The target was the polar-differentiation response regulator DivK from Chloroflexota, or possibly one domain of it. Its site was a surface of loops, helices and a little strand, and the binder was an antibody Fv.

Target sequence: MMSDKPIILYVEDDELSRQVMQMLVVRGMGNPNLTIWSSSENFQERLSQLTQKPTVILLDIHVPPYNGFQRYEMLRKHPDSHFHSVPVIALTASVMNDEVAQLKSLGLDGVIAKPVSQKAFPQLLQRVINGEKVWHIR

Starting design: VH: EVQLVQSGAEVKKPGSSVKVSCKASGGTFSDFAFSWVRQAPGQGLEWMGGIIVISGTTNYAQKFQGRVTITADESTSTAYMELSSLRSEDTAVYYCARYYAYSFYLDSWGQGTLVTVSS VL: NFMLTQPHSVSESPGKTVTISCTRSSGDIESVNVYWYQQRPGSAPTTVIYRDNQRPSGVPDRFSGSIDSSSNSASLTISGLKTEDEADYYCQSNDGETRTIVFGGGTKLTVL

The two are predicted to dock like this:
């Protein structure tokens, strides 16, 4: 039954990164439940229009017009309380100590450094699904 | 608005079983997981187990393994908890609580069902 | 398998600040989320803090949550204490490997 696989929303403006995630999740993990947005334009309205609510959200830190902190706030302020509880992982190419500390204080469920490891990512995702926070900086 | 409405209070004899229902409204039932949490008089909250609706996957606290059965019926949007081989120590208020399967946040609670086990 | 330990009771005067601790016996508390519930007599629990330090809508900002990794504990802090804050408070967390939910023993807050 395919209903046990997480429903993933990935927000990423870099085409190569989107292609890598598509291959990693769909082919590598056998999970067809992946939605990828190439921008954060109309972010709150688009969240309301989802027919399958995501069970994990992956946010690249810098996707115009909003950054990852702004998108996280938009999730927290969303009228649908689902988006208050869903696990959120930030993806970043840059791993600054104050940025990680800021993300922790905001209540994110983790950070994964880019480029995303094909070997490590399925295990990291499983840990998040199991209720763990993940701070995979390298 | 999410509402979890539980079945009424029950008085049971030692050695019998009780089955408590929890009818959910608001949202799509299959999106959720449901936990059962009990509270004996004057005591704290004790997690008994839970069920992920869409997969039917159950998980039970070790203390209750073998005595508790948790089920869900999608057609009636109702979760159930059955506790067998009742003892006087099982006298408690039994709560159902809802969460999204991967969040572990019990964001809605039923009103509670008092189960009294006495001879 | 782990335990969450809370003080049995705390008390403080209106207008003051109280802190309720929640210490995890094994595994890193920082690696999972902590939730805090308020329960008044005869009522089901309600949330005051989720995801360590987040407040649901309608919960006053005088409620705050924090994590102390060095003592492997979480804390609920209530400032500007009001008589209506008198209740039982429970912390809750989970075990990532077994997907089990664990509650602390509960803390009775008295406002004198």
């Amino acid at each position: 039954m395919m209903s046990d696989k997480p429903i993933i929303l990935y927000v990423e403006d870099d085409e190569l990164s989107r292609q890598v995630m598509q291959m990693l999740v769909v082919r590598g993990m056998g999970n067809p439940n992946l939605t990828i947005w190439s921008s954060s334009e109309n972010f709150q309205e688009r969240l309301s229009q989802l027919t399958q609510k995501p069970t994990v959200i992956l946010l690249d830190i810098h996707v115009p017009p909003y950054n990852g902190f702004q998108r996280y706030e938009m999730l927290r302020k969303h009228p649908d309380s689902h988006f208050h509880s869903v696990p959120v992982i930030a993806l970043t190419a840059s791993v600054m100590n104050d940025e990680v500390a800021q993300l922790k204080s905001l209540g994110l469920d983790g950070v994964i450094a880019k480029p995303v490891s094909q070997k490590a990512f399925p295990q990291l995702l499983q840990r998040v699904i199991n209720g763990e926070k993940v701070w995979h900086i390298r | 608005e999410v509402q979890l409405v539980q079945s009424g209070a029950e008085v049971k004899k030692p050695g019998s079983s009780v089955k408590v229902s929890c009818k959910a409204s608001g949202g799509t039932f299959s999106d959720f997981a449901f936990s059962w949490v009990r509270q004996a008089p004057g005591q704290g909250l004790e997690w008994m187990g839970g069920i992920i609706v869409i997969s039917g996957t159950t998980n039970y606290a070790q203390k209750f393994q073998g005595r508790v059965t948790i089920t869900a019926d999608e057609s009636t949007s109702t979760a159930y908890m059955e506790l067998s081989s009742l003892r006087s120590e099982d006298t408690a208020v039994y709560y159902c609580a809802r969460y999204y399967a991967y969040s572990f946040y019990l964001d809605s609670w039923g009103q509670g069902t008092l189960v009294t086990v006495s001879s | 398998n782990f335990m969450l330990t809370q003080p049995h009771s705390v008390s403080e005067s209106p207008g003051k600040t109280v802190t309720i601790s929640c210490t995890r016996s094994s595994g890193d508390i920082e690696s999972v989320n902590v939730y805090w519930y308020q329960q008044r007599p005869g009522s089901a629990p309600t949330t005051v803090i989720y995801r360590d330090n987040q407040r649901p809508s309608g919960v006053p900002d005088r409620f705050s949550g924090s994590i102390d990794s060095s003592s492997n504990s979480a804390s609920l802090t209530i400032s500007g204490l009001k008589t209506e804050d008198e209740a039982d408070y429970y912390c809750q967390s989970n075990d990532g490997e077994t997907r089990t939910i664990v509650f602390g023993g509960g803390t009775k807050l008295t406002v004198l």

All structures and binding effects here were predicted by a model, and experiments might show otherwise. H: and L: mark the binder's heavy and light chains, target residues have no prefix, and numbering is sequential along each chain. Each mutant was made from, and compared with, the best design so far, called the reference.

The first mutant combined H:Tyr102Trp and H:Ser103Thr in CDR-H3, where the tyrosine lay against Thr55 and Ile129 and the serine against Ser85. It ranked far worse than the starting design and could not be placed reliably on the target. Both mutations added bulk, so the loop may have lacked room for one or both.

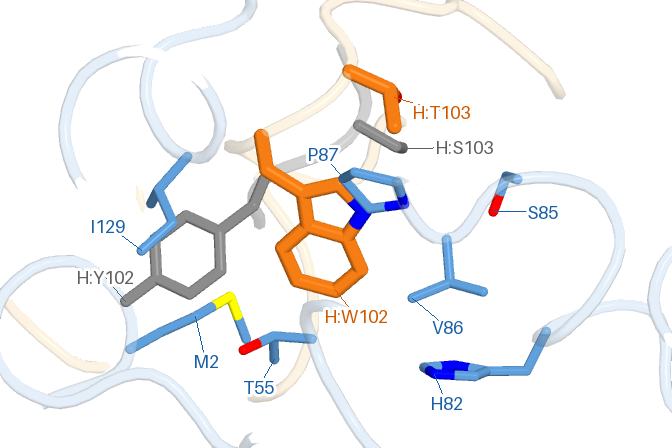
H:Tyr102Trp and H:Ser103Thr near Thr55, Ser85, Pro87 and Ile129, with old side chains in gray, new ones in orange and target residues in blue. These views use one predicted model apiece and draw its polar contacts as dashes; only those that persist from model to model count as bonds in the text.

H:Phe104Asp was paired with L:Arg55Tyr. The CDR-H3 phenylalanine rested on Asn130 and Gly131, while the CDR-L2 arginine only grazed Arg76. The pair was predicted to be severely damaging, and no dependable binding mode emerged. Replacing a packed ring with a small carboxylate, which is costly to remove from water, was a plausible cause, though the light-chain mutation may have contributed.

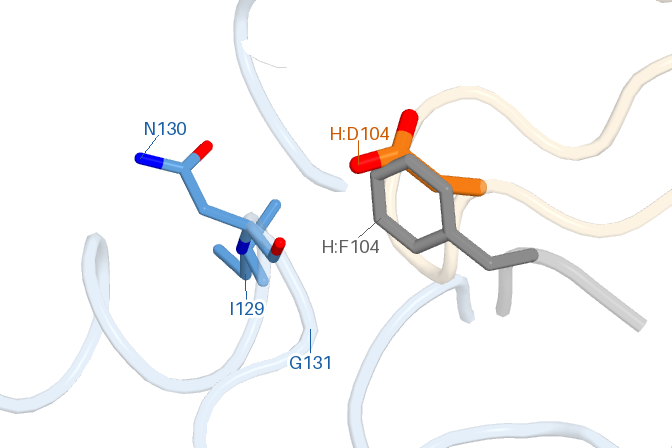
H:Phe104Asp beside Ile129, Asn130 and Gly131.

H:Tyr100Phe removed the hydroxyl from a CDR-H3 ring that leaned on His82, and H:Tyr102Trp again enlarged the ring over Thr55 and Ile129. This mutant underperformed badly in silico, with its position on the target left uncertain. Having appeared in two poor mutants, the tryptophan was the natural suspect, but it was never tested alone.

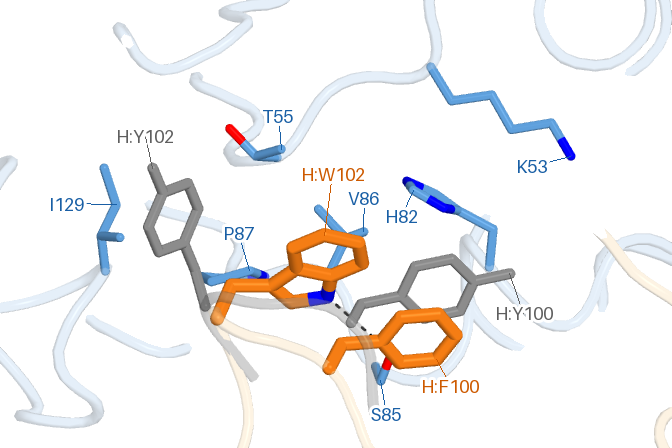
H:Tyr100Phe and H:Tyr102Trp with Lys53, Thr55, His82 and Ile129.

H:Tyr100Glu put an acid in place of the ring on His82, while L:Val32Lys changed a CDR-L1 residue whose backbone hydrogen-bonded to Lys133. Together they were predicted to diminish binding sharply. There was no trustworthy complex to inspect, but lost aromatic packing or a new positive charge near Lys133 could have been responsible.

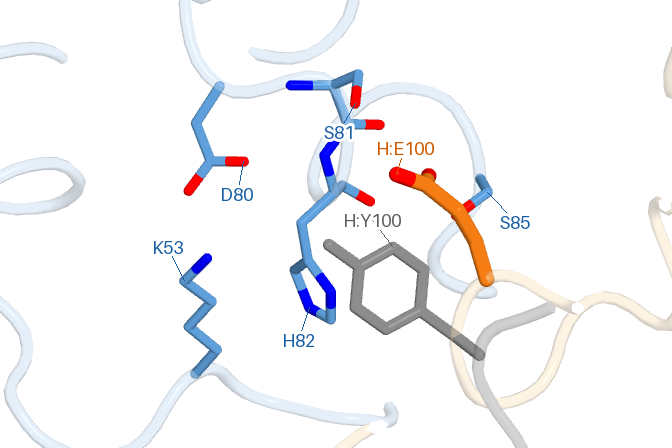
H:Tyr100Glu laid onto the reference's pose, near Asp80, Ser81 and His82.

L:Gln54Arg came with L:Asp95Glu. The CDR-L2 glutamine hydrogen-bonded to Arg76 and the backbone of Leu106, whereas the CDR-L3 aspartate had no lasting contact with the target. The mutant ranked better and became the reference.

L:Arg54 kept the Leu106 bond, added one to Tyr72 and lay along Tyr72 and Arg76, while L:Glu95 remained unengaged. The arginine's reach and flat guanidinium group may have outweighed repulsion from Arg76. Elsewhere, H:Tyr102 gained packing and a hydrogen bond with Asp4, and L:Arg51 bonded to the Gly107 backbone. The salt bridge from L:Glu30 to Lys104 disappeared, as did hydrogen bonds from L:Asn33 to Asp109 and from L:Asn53 to the Ser105 backbone.

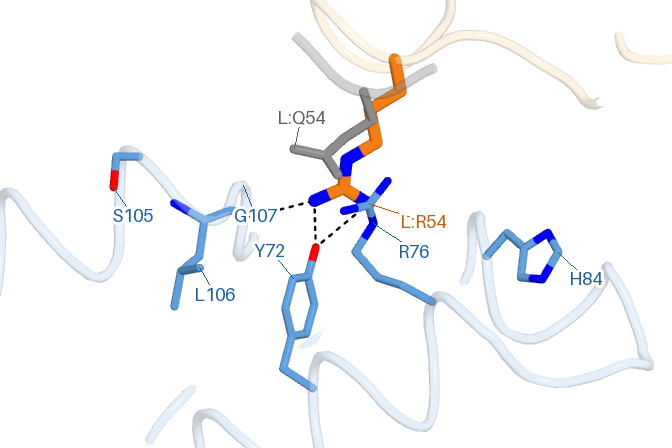
L:Gln54Arg among Tyr72, Arg76, His84 and Leu106.

L:Val32Leu lengthened the residue whose backbone bonded to Lys133, and L:Arg54Gln reversed the mutation facing Tyr72, Arg76 and Leu106. The result underperformed the reference in silico. The leucine only brushed Lys133. The glutamine bonded to Arg76 and the Leu106 backbone and touched Gly107, but left Tyr72 unused. H:Tyr100 gained bonds to Ser81 and the His82 backbone, while H:Tyr102 lost its Asp4 bond and Pro6 packing, and L:Tyr50 came off His84. This fitted a preference for arginine at L:54, although the leucine could also have carried a cost.

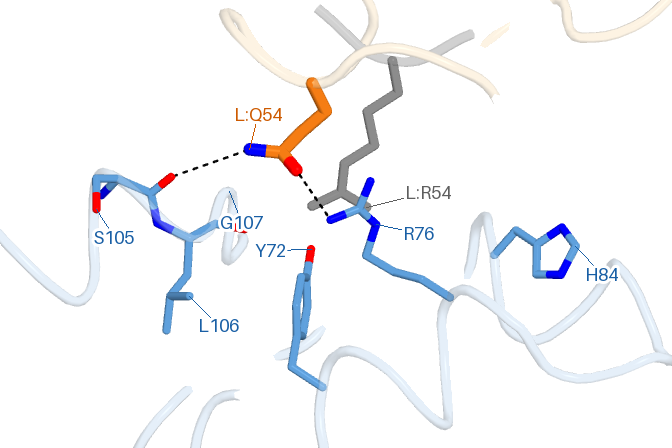
L:Arg54Gln with Tyr72, Arg76, Leu106 and Gly107.

L:Tyr50Gln and L:Arg51Tyr altered two neighbours. The framework tyrosine sat against His84, and the CDR-L2 arginine formed a salt bridge with Asp109 and bonded to the backbones of Ser85 and Gly107. The mutant ranked far worse, and no convincing pose was found. Tyrosine could not supply the charge that paired with Asp109, which probably mattered, and glutamine offered His84 no ring.

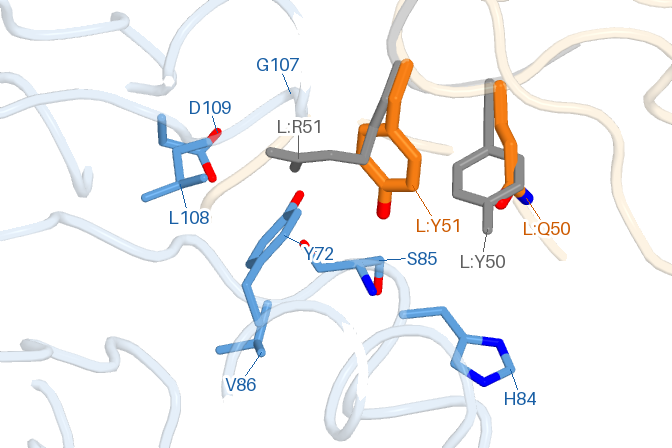
L:Tyr50Gln and L:Arg51Tyr laid onto the reference's pose, near His84, Ser85, Gly107 and Asp109.

L:Asn33Ser shortened a CDR-L1 residue in faint contact with Asp109, Gly131 and Lys133, and L:Arg54Tyr replaced the arginine on Tyr72, Arg76 and Leu106. The combination was predicted to be highly damaging. Its placement was too uncertain for contacts to be read, though a rigid ring may have been a poor substitute for the flexible arginine.

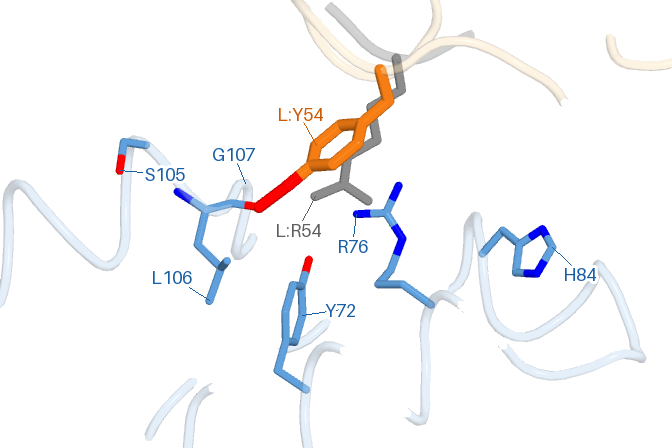
L:Arg54Tyr near Tyr72, Arg76, Ser105 and Leu106.

L:Ser31Asn was combined with L:Glu97Lys. The CDR-L1 serine shared a backbone-to-backbone hydrogen bond with Lys133, and the CDR-L3 glutamate skimmed Asn130 and Glu132. This mutant outperformed the reference in silico, and both mutations were carried forward. Contacts at the mutated positions stayed the same, but L:Asn94 now met Gly131 and bonded to its backbone. Reversing the charge near Glu132 may have eased repulsion, although the contacts did not show which mutation helped.

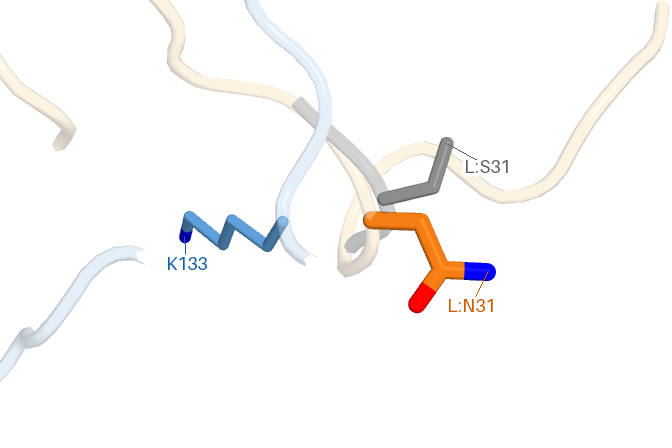
L:Ser31Asn beside Lys133.

H:Ile54Val trimmed a CDR-H2 side chain that touched Ile7, and H:Phe104Trp enlarged the ring then lying on Ile129, Asn130 and Gly131. The pair was predicted to be tolerated, ranking about level with the reference, which was retained. The tryptophan stayed on Asn130 and Gly131 and bonded to the Ile129 backbone. The valine no longer reached Ile7, and L:Asn94 lost its hold on Gly131, so gains and losses may have cancelled.

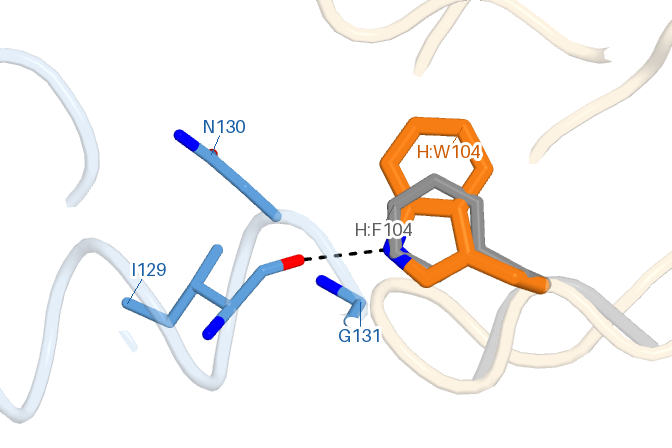
H:Phe104Trp over Ile129, Asn130 and Gly131.

L:Arg54Tyr returned, this time with L:Arg99Ser. L:Arg54 engaged Tyr72, Arg76 and the backbones of His84 and Leu106, while L:Arg99 in CDR-L3 formed a salt bridge with Asp4 and both packed against and bonded to Asn130. The mutations were predicted to diminish binding. The tyrosine kept only the Leu106 bond and the serine only the Asn130 bond. Each replacement shed interactions suited to a long cationic side chain, so either could have accounted for the decline.

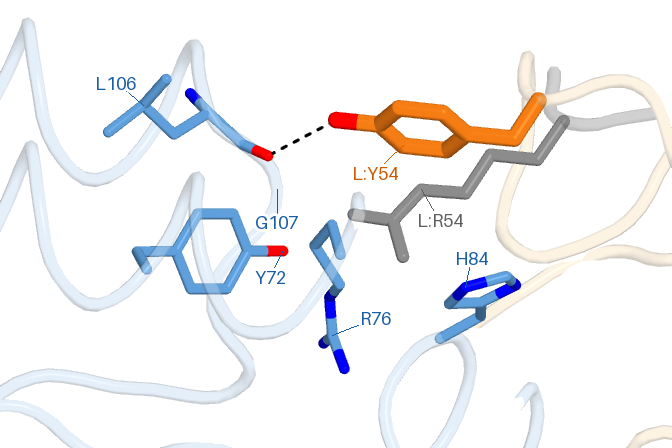
L:Arg54Tyr with Tyr72, Arg76, His84 and Leu106.

H:Tyr99Lys changed a CDR-H3 residue with no persistent target contact, and L:Val32Phe changed one that by then only grazed Gly131, Glu132 and Lys133. The pair was predicted to boost binding and became the reference. The phenylalanine settled on Gly131 and Glu132, plausibly because glycine leaves the backbone open to a flat ring. The lysine made no stable contact, so any contribution from it was probably indirect. H:Asp31 gained packing against Lys53 and H:Ala101 against Thr55, while L:Asn94 lost its packing against Gly131.

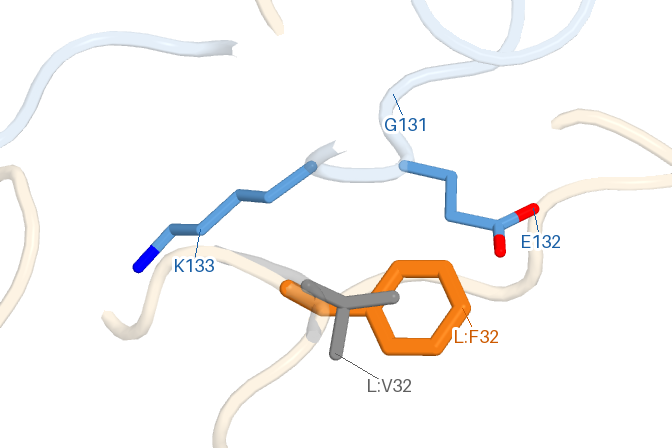
L:Val32Phe beside Gly131, Glu132 and Lys133.

H:Tyr102Phe was paired with L:Asn33Asp. The tyrosine bonded to Asp4 and nestled among Asp4, Pro6, Thr55, Pro87 and Ile129, and the asparagine bonded to Lys133. This mutant ranked far worse. The phenylalanine preserved the packing and reached Val56, but lost the Asp4 bond, although H:Thr57 formed one instead. The aspartate made a salt bridge with Lys133 yet sat close to Asp109, and L:Arg51 lost its bond to the Ser85 backbone. The missing hydroxyl, repulsion between the acids, or both probably outweighed the new bridge.

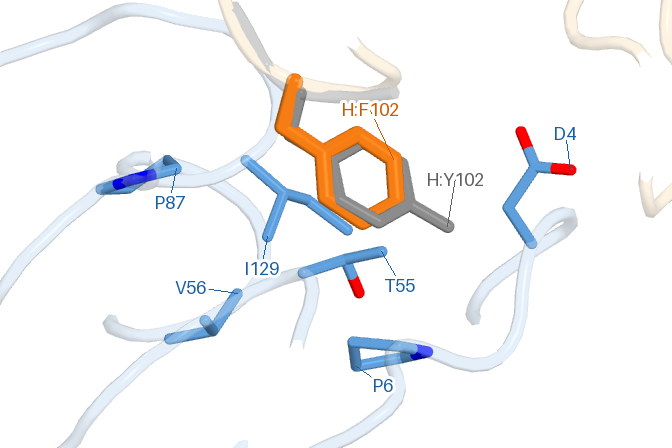
H:Tyr102Phe among Asp4, Pro6, Thr55, Val56, Pro87 and Ile129.

H:Phe104Tyr added a hydroxyl to the ring on Asn130 and Gly131, and L:Asn33Gln lengthened the amide bonded to Lys133. The mutant underperformed in silico. The tyrosine kept the packing and bonded to the backbones of Ile129 and Asn130, while the glutamine switched from Lys133 to Asp109. L:Phe32 gained a backbone bond to Lys133 but came off Gly131. These contacts did not clearly explain the decline.

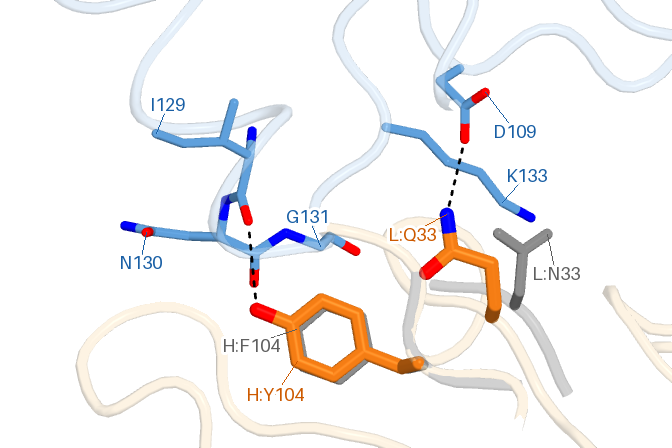
H:Phe104Tyr and L:Asn33Gln with Asp109, Ile129, Asn130, Gly131 and Lys133.

The best design overall carried H:Tyr99Lys, L:Ser31Asn, L:Val32Phe, L:Gln54Arg, L:Asp95Glu and L:Glu97Lys. It ranked far better than the start, and its interface was predicted with confidence.

Final design: VH: EVQLVQSGAEVKKPGSSVKVSCKASGGTFSDFAFSWVRQAPGQGLEWMGGIIVISGTTNYAQKFQGRVTITADESTSTAYMELSSLRSEDTAVYYCARKYAYSFYLDSWGQGTLVTVSS VL: NFMLTQPHSVSESPGKTVTISCTRSSGDIENFNVYWYQQRPGSAPTTVIYRDNRRPSGVPDRFSGSIDSSSNSASLTISGLKTEDEADYYCQSNEGKTRTIVFGGGTKLTVL

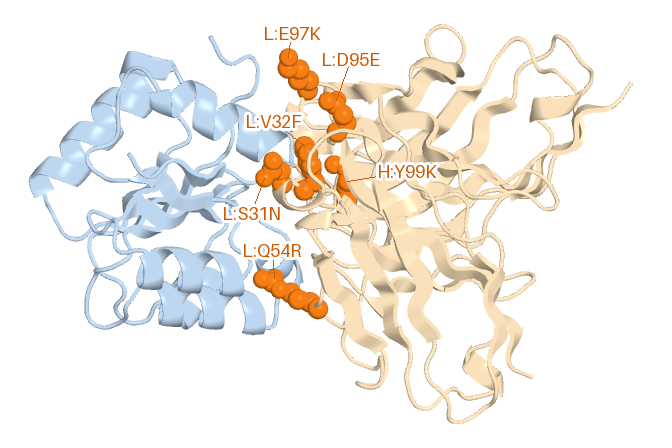
The whole final complex, with the target in pale blue, the binder in pale orange and side chains that differ from the start as orange spheres.

Because mutations came in pairs, the preferences at single positions remained inferences. In the heavy chain, the predictions favored an aromatic CDR-H3: H:Tyr100 on His82, a small H:Ser103 on Ser85, and H:Tyr102 with its ring among Pro6, Thr55, Pro87 and Ile129 and its hydroxyl available to Asp4. At H:104 they favored phenylalanine over Asn130 and Gly131, with tryptophan apparently tolerated.

In the light chain, they favored a ring at L:32 against Gly131 and Glu132, a backbone bond from L:31 to Lys133, and a neutral asparagine at L:33 between Lys133 and Asp109. Charged side chains carried much of the rest, with L:Arg51 on Asp109, L:Asp52 on Lys133, L:Arg54 on Tyr72 and Leu106, and L:Arg99 on Asp4 and Asn130. The predictions disfavored mutants that replaced these arginines, put acids at H:100, H:104 or L:33, or exchanged H:Tyr102 for tryptophan or phenylalanine, and added hydrogen bonds alone did not ensure a better rank.